Mutations in a minibinder designed against 2-hydroxychromene-2-carboxylate isomerase

The target was 2-hydroxychromene-2-carboxylate isomerase, a bacterial enzyme from Pseudomonadota. The site consisted mostly of loops and helices, with nonpolar patches of methionine, proline and phenylalanine alongside several lysines and arginines.

Target sequence: MRVNKTVDFYFDFSSPYGYFSSEVMDEFSQRCNCEINWRPYVMGAVMKLTGRKPLVQIPMVNEYSARDLDRVARYHQIEFSVPSVFPISSVAPSRAFYWIRDEYGSEKAKQFAQATFRAYFANNLNTSKPSAVVEVATDLDFDSNAVNDALENPDIKLKVREETDRAIERGVFGSPFFIVDDEPFWGHDRLNHVESWLESGGW

Starting binder sequence: MKKISADEFVLSKAREFVKILGDDDDDEEENEEFAEFFAEAYREVFQEKGLYDPDDGLIDGDEVDEANELLKQLNRAFVLRF

The two are predicted to dock like this:
Amino acid sequence: MRVNKTVDFYFDFSSPYGYFSSEVMDEFSQRCNCEINWRPYVMGAVMKLTGRKPLVQIPMVNEYSARDLDRVARYHQIEFSVPSVFPISSVAPSRAFYWIRDEYGSEKAKQFAQATFRAYFANNLNTSKPSAVVEVATDLDFDSNAVNDALENPDIKLKVREETDRAIERGVFGSPFFIVDDEPFWGHDRLNHVESWLESGGW
Amino acid sequence: MKKISADEFVLSKAREFVKILGDDDDDEEENEEFAEFFAEAYREVFQEKGLYDPDDGLIDGDEVDEANELLKQLNRAFVLRF
């Protein structure tokens, strides 16, 4: 390796395109020989800063989005349906993610994020509920009482707020969002540009 | 038929949506300002769909289910375009 290649992968656990990206990140990391930093954040804080005039074309936007979600899922062979409760709070899974990362490292936290996304978008589990987050973590052999305690831990709550504030400072305004050497890329459909940027060093 | 205030209805629903999007210890004044942004968006769409008359600001109580379904579509669009 001539260059240390790292990609920051910012996402909100309620983002369907964040889920699609999460499902391709391991293959992307291997193909591009890069390290992926998984960074869940809370979208409401970002939306407060970027909120604008109402969407006047809501029916057309919703129709296109439904078609595109199905199409992207088929393209990647990813199990997906829009959950019965959508959107939901991403706070609980984000807290659990950072606690797991602190206690067990990035690989275990990534595995938890992958399972959490699948529980929500493939299996219709409402992951806004602390009990659902504990269930996902317990299926991955984390201690249920420790995860429950982490969700109420003030230091973990602060960690999620700090990571969300950092995303804002770096200009994150959507999910998924990728940053490579301070160069931002918004959206799952920008991963091909992220790959080219890693290979060339930019253009 | 019972009518309800459009302003009260949309603001109540906007507050719910802001709580979903945010954190449980967020600043209340910032959340209220954020809720007012969504409430304004909700009112504009309700007016376009004929769910309330801007002259009296009322929603027909029989149309609450339709209003709620429209709000689900709006909130979905806000998140999907994010």
């Amino acid at each position: 390796m001539r260059v240390n290649k790292t990609v920051d992968f910012y996402f909100d656990f309620s983002s369907p395109y964040g889920y699609f990206s999460s499902e391709v990140m391991d293959e992307f990391s291997q193909r591009c020989n890069c390290e992926i930093n998984w960074r869940p954040y809370v979208m409401g804080a970002v939306m407060k800063l970027t909120g604008r005039k109402p969407l006047v074309q809501i029916p057309m936007v919703n129709e296109y989005s439904a078609r595109d979600l199905d199409r992207v899922a088929r393209y990647h062979q990813i199990e997906f349906s829009v959950p019965s409760v959508f959107p939901i709070s991403s706070v609980a899974p984000s807290r659990a993610f950072y606690w797991i990362r602190d206690e067990y490292g990035s690989e275990k936290a990534k595995q938890f994020a992958q399972a959490t996304f699948r529980a929500y978008f493939a299996n219709n589990l409402n992951t806004s509920k602390p009990s659902a987050v504990v269930e996902v973590a317990t299926d991955l052999d984390f201690d249920s009482n420790a995860v429950n305690d982490a969700l109420e831990n003030p230091d973990i709550k602060l960690k999620v707020r700090e990571e969300t504030d950092r995303a804002i400072e770096r200009g994150v305004f959507g999910s998924p969002f990728f940053i490579v050497d301070d160069e931002p890329f918004w959206g799952h459909d920008r991963l091909n540009h992220v790959e080219s940027w890693l290979e060339s060093g930019g253009w | 038929m019972k009518k309800i205030s459009a302003d009260e209805f949309v603001l109540s629903k906007a507050r719910e949506f802001v709580k979903i999007l945010g954190d449980d210890d967020d600043d209340e004044e910032e959340n209220e300002e954020f809720a007012e942004f969504f409430a304004e968006a909700y009112r504009e769409v309700f007016q376009e769909k004929g769910l309330y008359d801007p002259d009296d600001g009322l929603i027909d109580g029989d149309e609450v289910d339709e209003a709620n379904e429209l709000l689900k579509q709006l909130n979905r669009a806000f998140v999907l375009r994010f």

The binder had 82 residues and three helices. In helix 1, F17 and I20 lay against target P87, and L21 against target M43 and M47. The next loop, D23 to D26, formed salt bridges with target K48, R95 and R161. Helix 2 ran along the target segment from M47 to P54, helix 3 reached target F86, and the binder's terminal F82 sat between the target's methionines and its F173 to S175 loop. All structures and binding outcomes described here were predicted computationally rather than measured.

Carrying F82->L, the binder was predicted to bind worse than the running best, then the starting design. The terminal phenylalanine had contacted target Y41, M43, V46, M47 and F173 to S175. Leucine kept the backbone hydrogen bonds to target S175 and W186 but packed only against the methionines, suggesting that it filled the pocket less completely. F82 was retained.

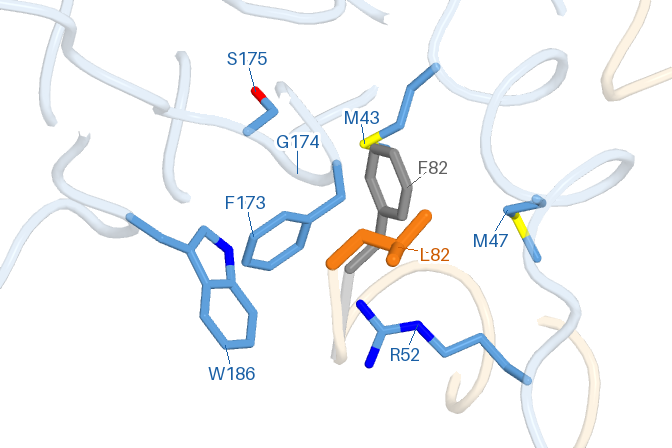
F82->L is shown with the old side chain in gray, the new one in orange and target residues, including M43, M47, F173 and S175, in blue. The close-ups each come from a single predicted structure, whose polar contacts are dashed; the text follows the consensus of the predictions, so the two can differ.

With R76->S in helix 3, the binder was expected to bind about as strongly as the running best. Serine touched target F86 as arginine had, so the long, charged side chain appeared to add little. The mutation was not kept.

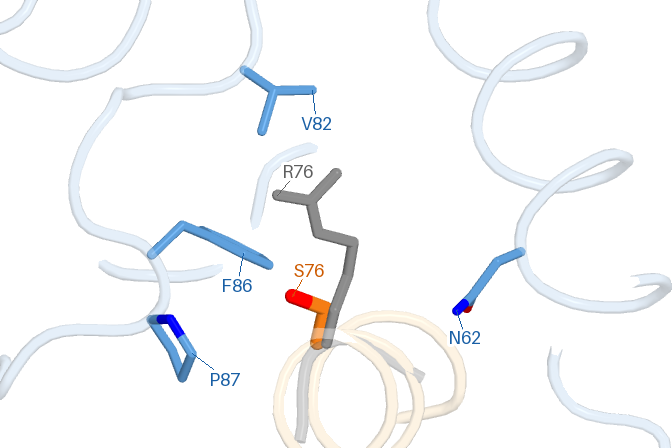
R76->S is shown with target N62, V82, F86 and P87.

The variant combining I20->L and E48->N performed on par with the running best in the predictions. In helix 1, leucine made the same nonpolar contacts as isoleucine, with target P87 and I88. In helix 2, E48 had only grazed target V56, and asparagine made no lasting contact. Neither mutation was carried forward.

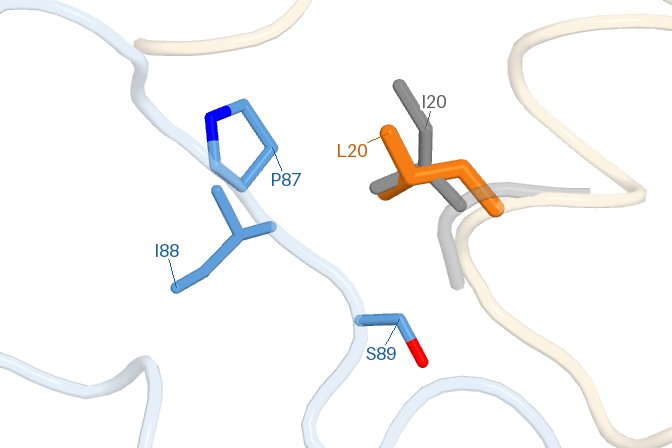
I20->L is shown beside target P87, I88 and S89.

When F34->W was made in helix 2, predicted binding went up, and this variant became the running best. Both rings rested against target M47 and K48, so no new partner explained the gain. The larger indole may have covered more of the methionine and the lysine's hydrocarbon stem.

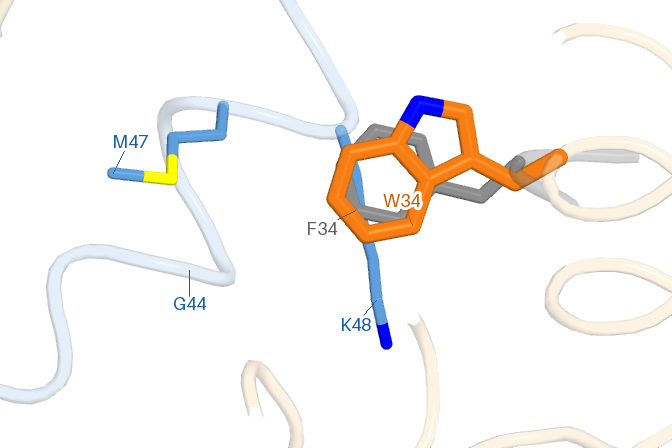
F34->W is shown with target G44, M47 and K48.

With G22->A added in the loop after helix 1, the binder was predicted to bind better than the running best. Glycine had brushed target V42, K48, S89 and V91, and alanine brushed only V91, so direct contact did not explain the result. Alanine restricts the backbone more and may have steadied the loop. Elsewhere, binder I20, W34 and V45 gained contacts with target P87, G44 and V56, respectively, while binder D25, A41 and L74 lost some packing. A22 was carried forward with W34.

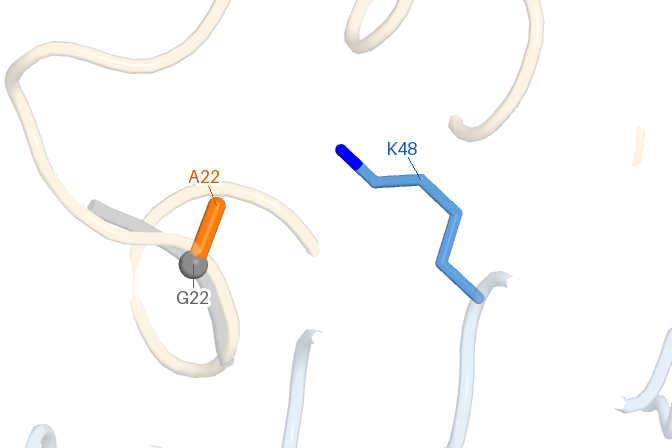
G22->A is shown near target K48.

After the reversion W34->F, the binder was expected to bind far less strongly than the running best. Phenylalanine still met target M47 and K48 but did not reach G44, and binder Y42 and V45 lost their contacts with target P54 and V56. Although other contacts formed, the result suggested that the larger ring helped seat helix 2. W34 stayed.

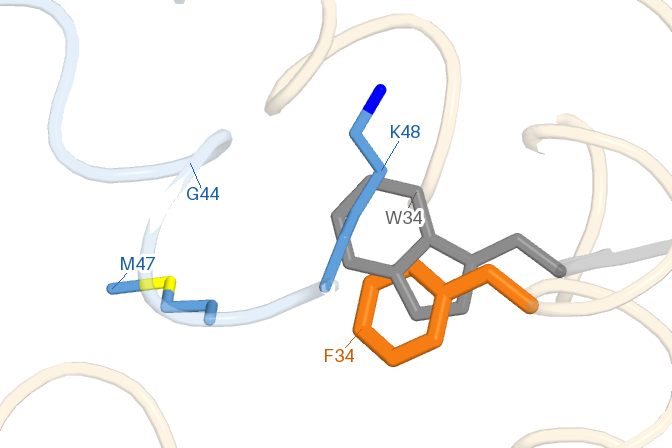
W34->F is shown with target G44, M47 and K48.

The E30->Y variant performed worse than the running best in the predictions. This helix 2 glutamate had scarcely touched target K48, whereas tyrosine packed against it and hydrogen-bonded to its backbone. The added contacts did not account for the decline, which may have reflected the removal of a negative charge near the lysine. The variant was dropped.

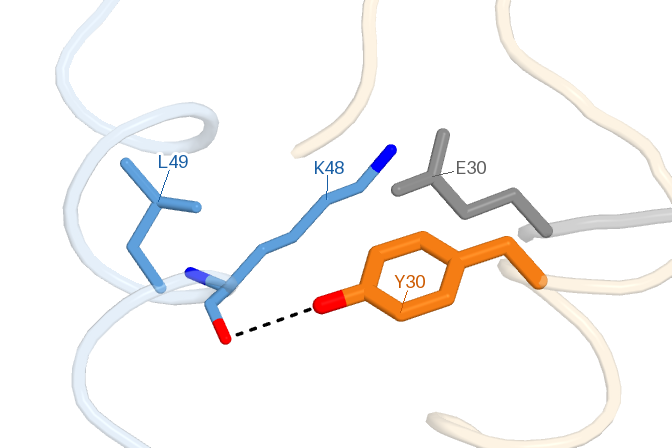
E30->Y is shown beside target K48 and L49.

When F37->W and F82->N were made together, predicted binding fell sharply. In helix 2, tryptophan kept the contacts with target G51 and K53 and added R52. At the terminus, asparagine gained a hydrogen bond to the backbone of target F173 but lost packing against M47, T50 and R52. A small polar group plausibly suited the methionine-lined pocket poorly, although the two mutations were not separated. Neither was kept.

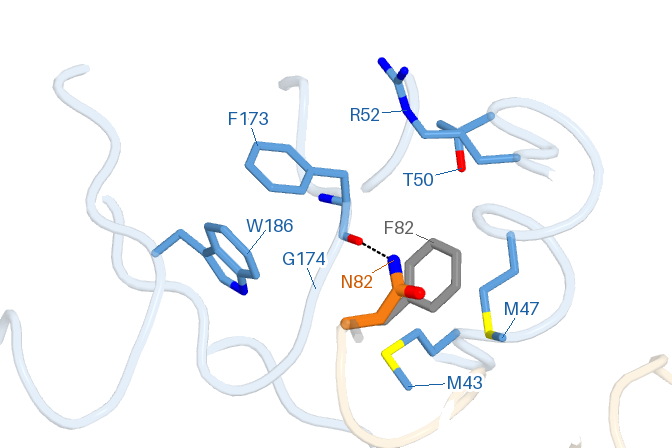
F82->N is shown among target M43, M47, T50, R52 and F173.

Carrying F37->W and F82->L, the binder was predicted to bind far worse than the running best. Here tryptophan touched target G51 but lost K53, while leucine kept target M43 and M47 but lost T50 and R52. F82->L alone had been unfavorable in the starting design and probably contributed, but the share due to W37 remained unknown. Both phenylalanines stayed.

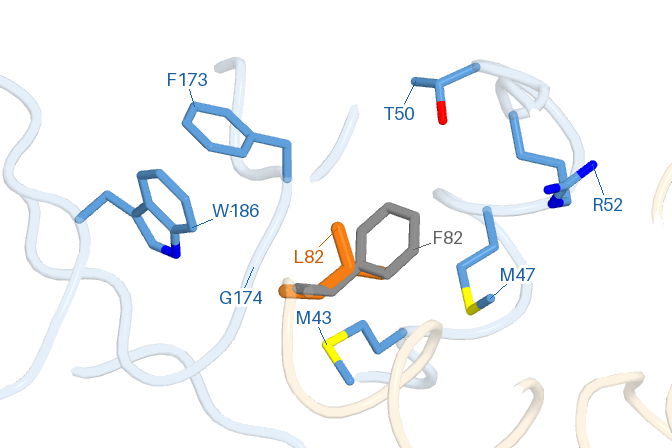
F82->L is shown among target M43, M47, T50, R52 and W186.

With D24->S and L74->K, the binder was expected to bind far less strongly than the running best. Serine gave up the loop's salt bridge from position 24 to target R95. In helix 3, lysine contacted target L55 as leucine had, but placed a charge beside a nonpolar side chain. Either mutation could have been responsible, and both made the binder less negative against a basic site. The pair was discarded.

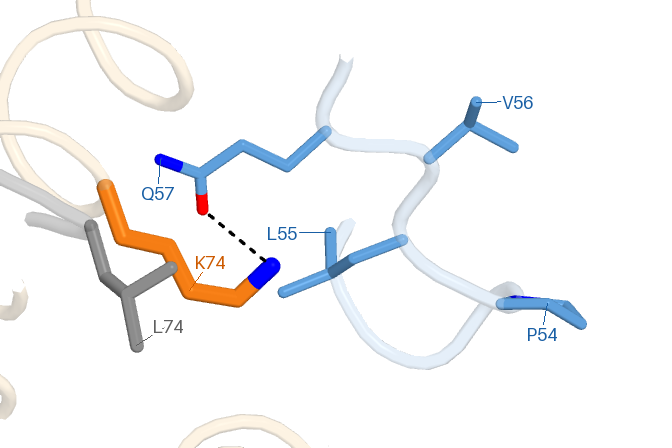
L74->K is shown with target P54, L55, V56 and Q57.

The R81->E variant was predicted to perform on par with the running best. At the end of helix 3, arginine had sat near the like charge of target R52 and hydrogen-bonded to the backbone of target K53. Glutamate lost that bond and formed a salt bridge with R52, and the two effects may have offset each other. R81 was retained.

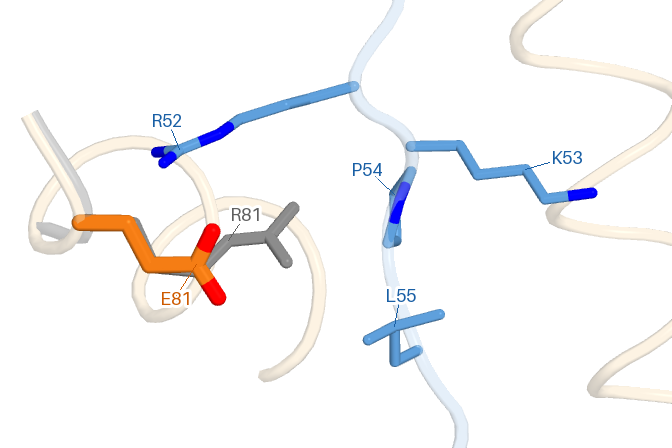
R81->E is shown with target R52, K53, P54 and L55.

When L21->Y was made in helix 1, computed binding dropped steeply. Leucine had rested against target M47, and tyrosine additionally reached G44 and P87. At the same time, binder W34 lost target G44 and binder F17 lost target P87, suggesting that the bulkier ring displaced its neighbors. The mutation was not kept.

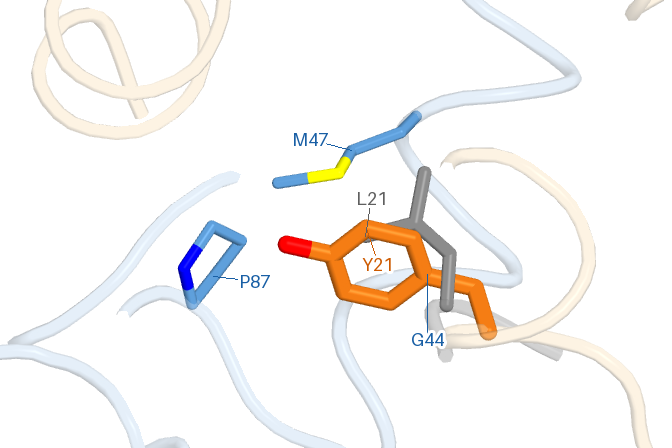
L21->Y is shown with target G44, M47 and P87.

Carrying L80->R in helix 3, the binder was predicted to bind far worse than the running best. Leucine had packed against target P16, whereas arginine lay against target S65, and binder W34, F37 and F38 each lost a contact. A long, charged side chain probably fitted this nonpolar spot poorly and disturbed the seating of helix 2. L80 stayed.

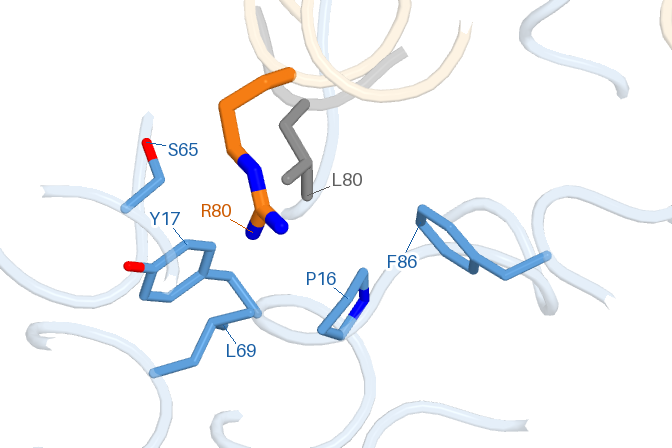
L80->R is shown among target P16, Y17, S65, L69 and F86.

With F37->L, the binder was expected to bind far less strongly than the running best. Leucine kept the contact with target K53 but lost G51, where the absence of a side chain may let a flat ring lie close to the backbone. The salt bridges from binder D23 and D26 to target R95 and K48, respectively, also disappeared. F37 was retained.

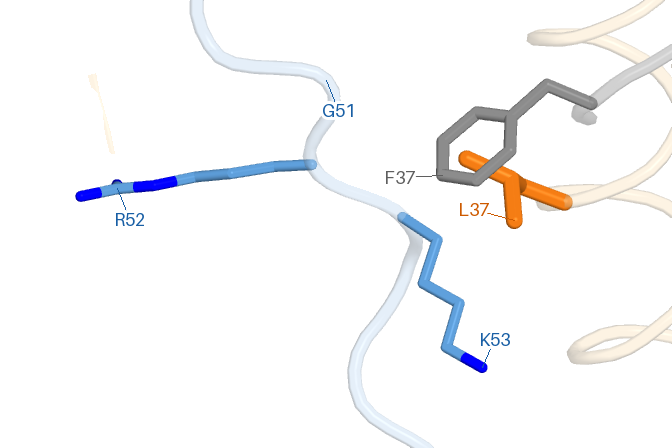
F37->L is shown beside target G51, R52 and K53.

The variant combining D25->E and L74->A performed better than the running best in the predictions and replaced it. Aspartate had only skimmed target R95, K157 and R161, whereas the longer glutamate packed against K157 and R161 and formed a salt bridge with K157. Alanine gave up most of leucine's contact with target L55, while binder V45, E48 and Q73 gained contacts with target L55, V56 and Q57, respectively. Longer reach in the loop and less bulk in helix 3 were both plausible causes, but neither was isolated.

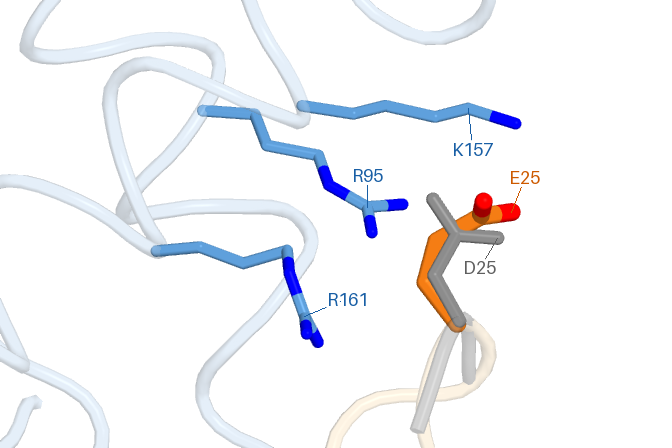
D25->E is shown with target R95, K157 and R161.

When W34->Y and L80->E were made together, predicted binding fell far below the running best. Tyrosine hydrogen-bonded to the backbone of target M47 and K48 but lost tryptophan's packing against G44 and M47. Glutamate lost leucine's contacts with target P16 and F86 and hardly reached S65 and L69. Each position had thus surrendered nonpolar packing, and either could have caused the decline. Neither mutation was kept.

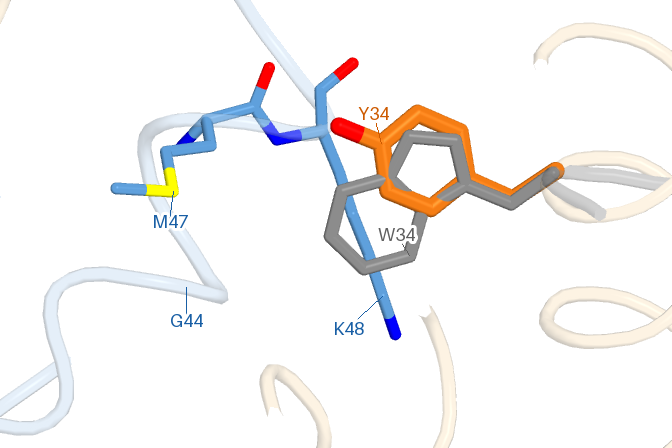
W34->Y is shown with target G44, M47 and K48.

Carrying F38->W in helix 2, the binder was predicted to bind worse than the running best. Tryptophan kept the contact with target P54 and added K53. However, binder D26 lost its salt bridge to target K48, and binder W34 and V45 lost target G44 and L55, respectively. The larger ring may have nudged the helix out of position, and the variant was dropped.

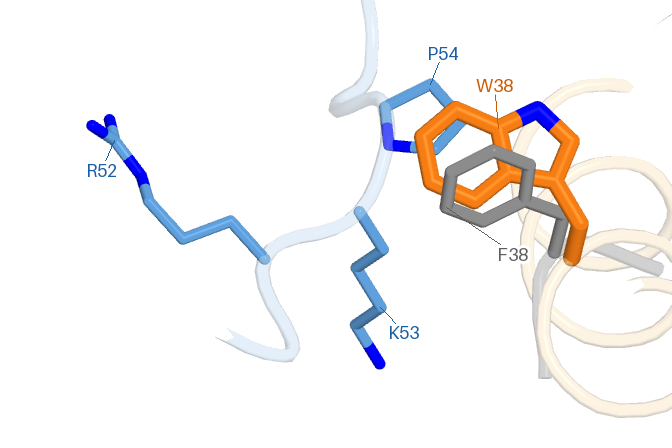
F38->W is shown beside target R52, K53 and P54.

The best design overall carried G22->A, D25->E, F34->W and L74->A. It was predicted to bind far better than the starting design, and its interface was modelled with confidence.

Final binder sequence: MKKISADEFVLSKAREFVKILADDEDDEEENEEWAEFFAEAYREVFQEKGLYDPDDGLIDGDEVDEANELLKQANRAFVLRF

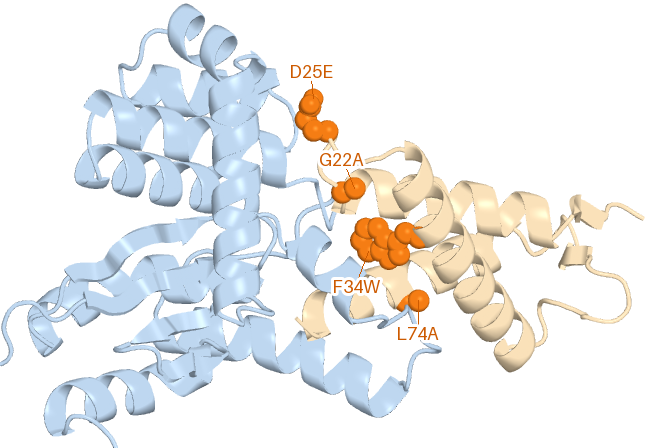
The final complex is shown with the target in pale blue, the binder in pale orange and the side chains that differ from the start as orange spheres.

Taken together, the predictions favored a binder with closely fitted nonpolar side chains beside an acidic loop. The preferred binder residues were tryptophan at position 34 over target G44, M47 and K48, phenylalanine at 37 against target G51 and K53, and phenylalanine at 82 by target M43 and M47, with its backbone bonded to target S175 and W186. Leucine was favored at binder position 21 against target M47 and at 80 against target P16 and F86, as was phenylalanine at 38 against target P54. Acidic residues at binder positions 23 to 26 complemented target K48, R95, K157 and R161, with alanine preferred to glycine just before them. Support for binder D24, E25 and A74 individually came only from paired mutations, and the substitutions tried at 20, 48, 76 and 81 made little difference.

The predictions disfavored smaller side chains at binder positions 34, 37 and 82, bulkier ones at 21 and 38, a charge at 80, and tyrosine in place of the glutamate at 30. Extra contacts at a mutated position did not reliably improve predicted binding, particularly when other binder residues lost theirs.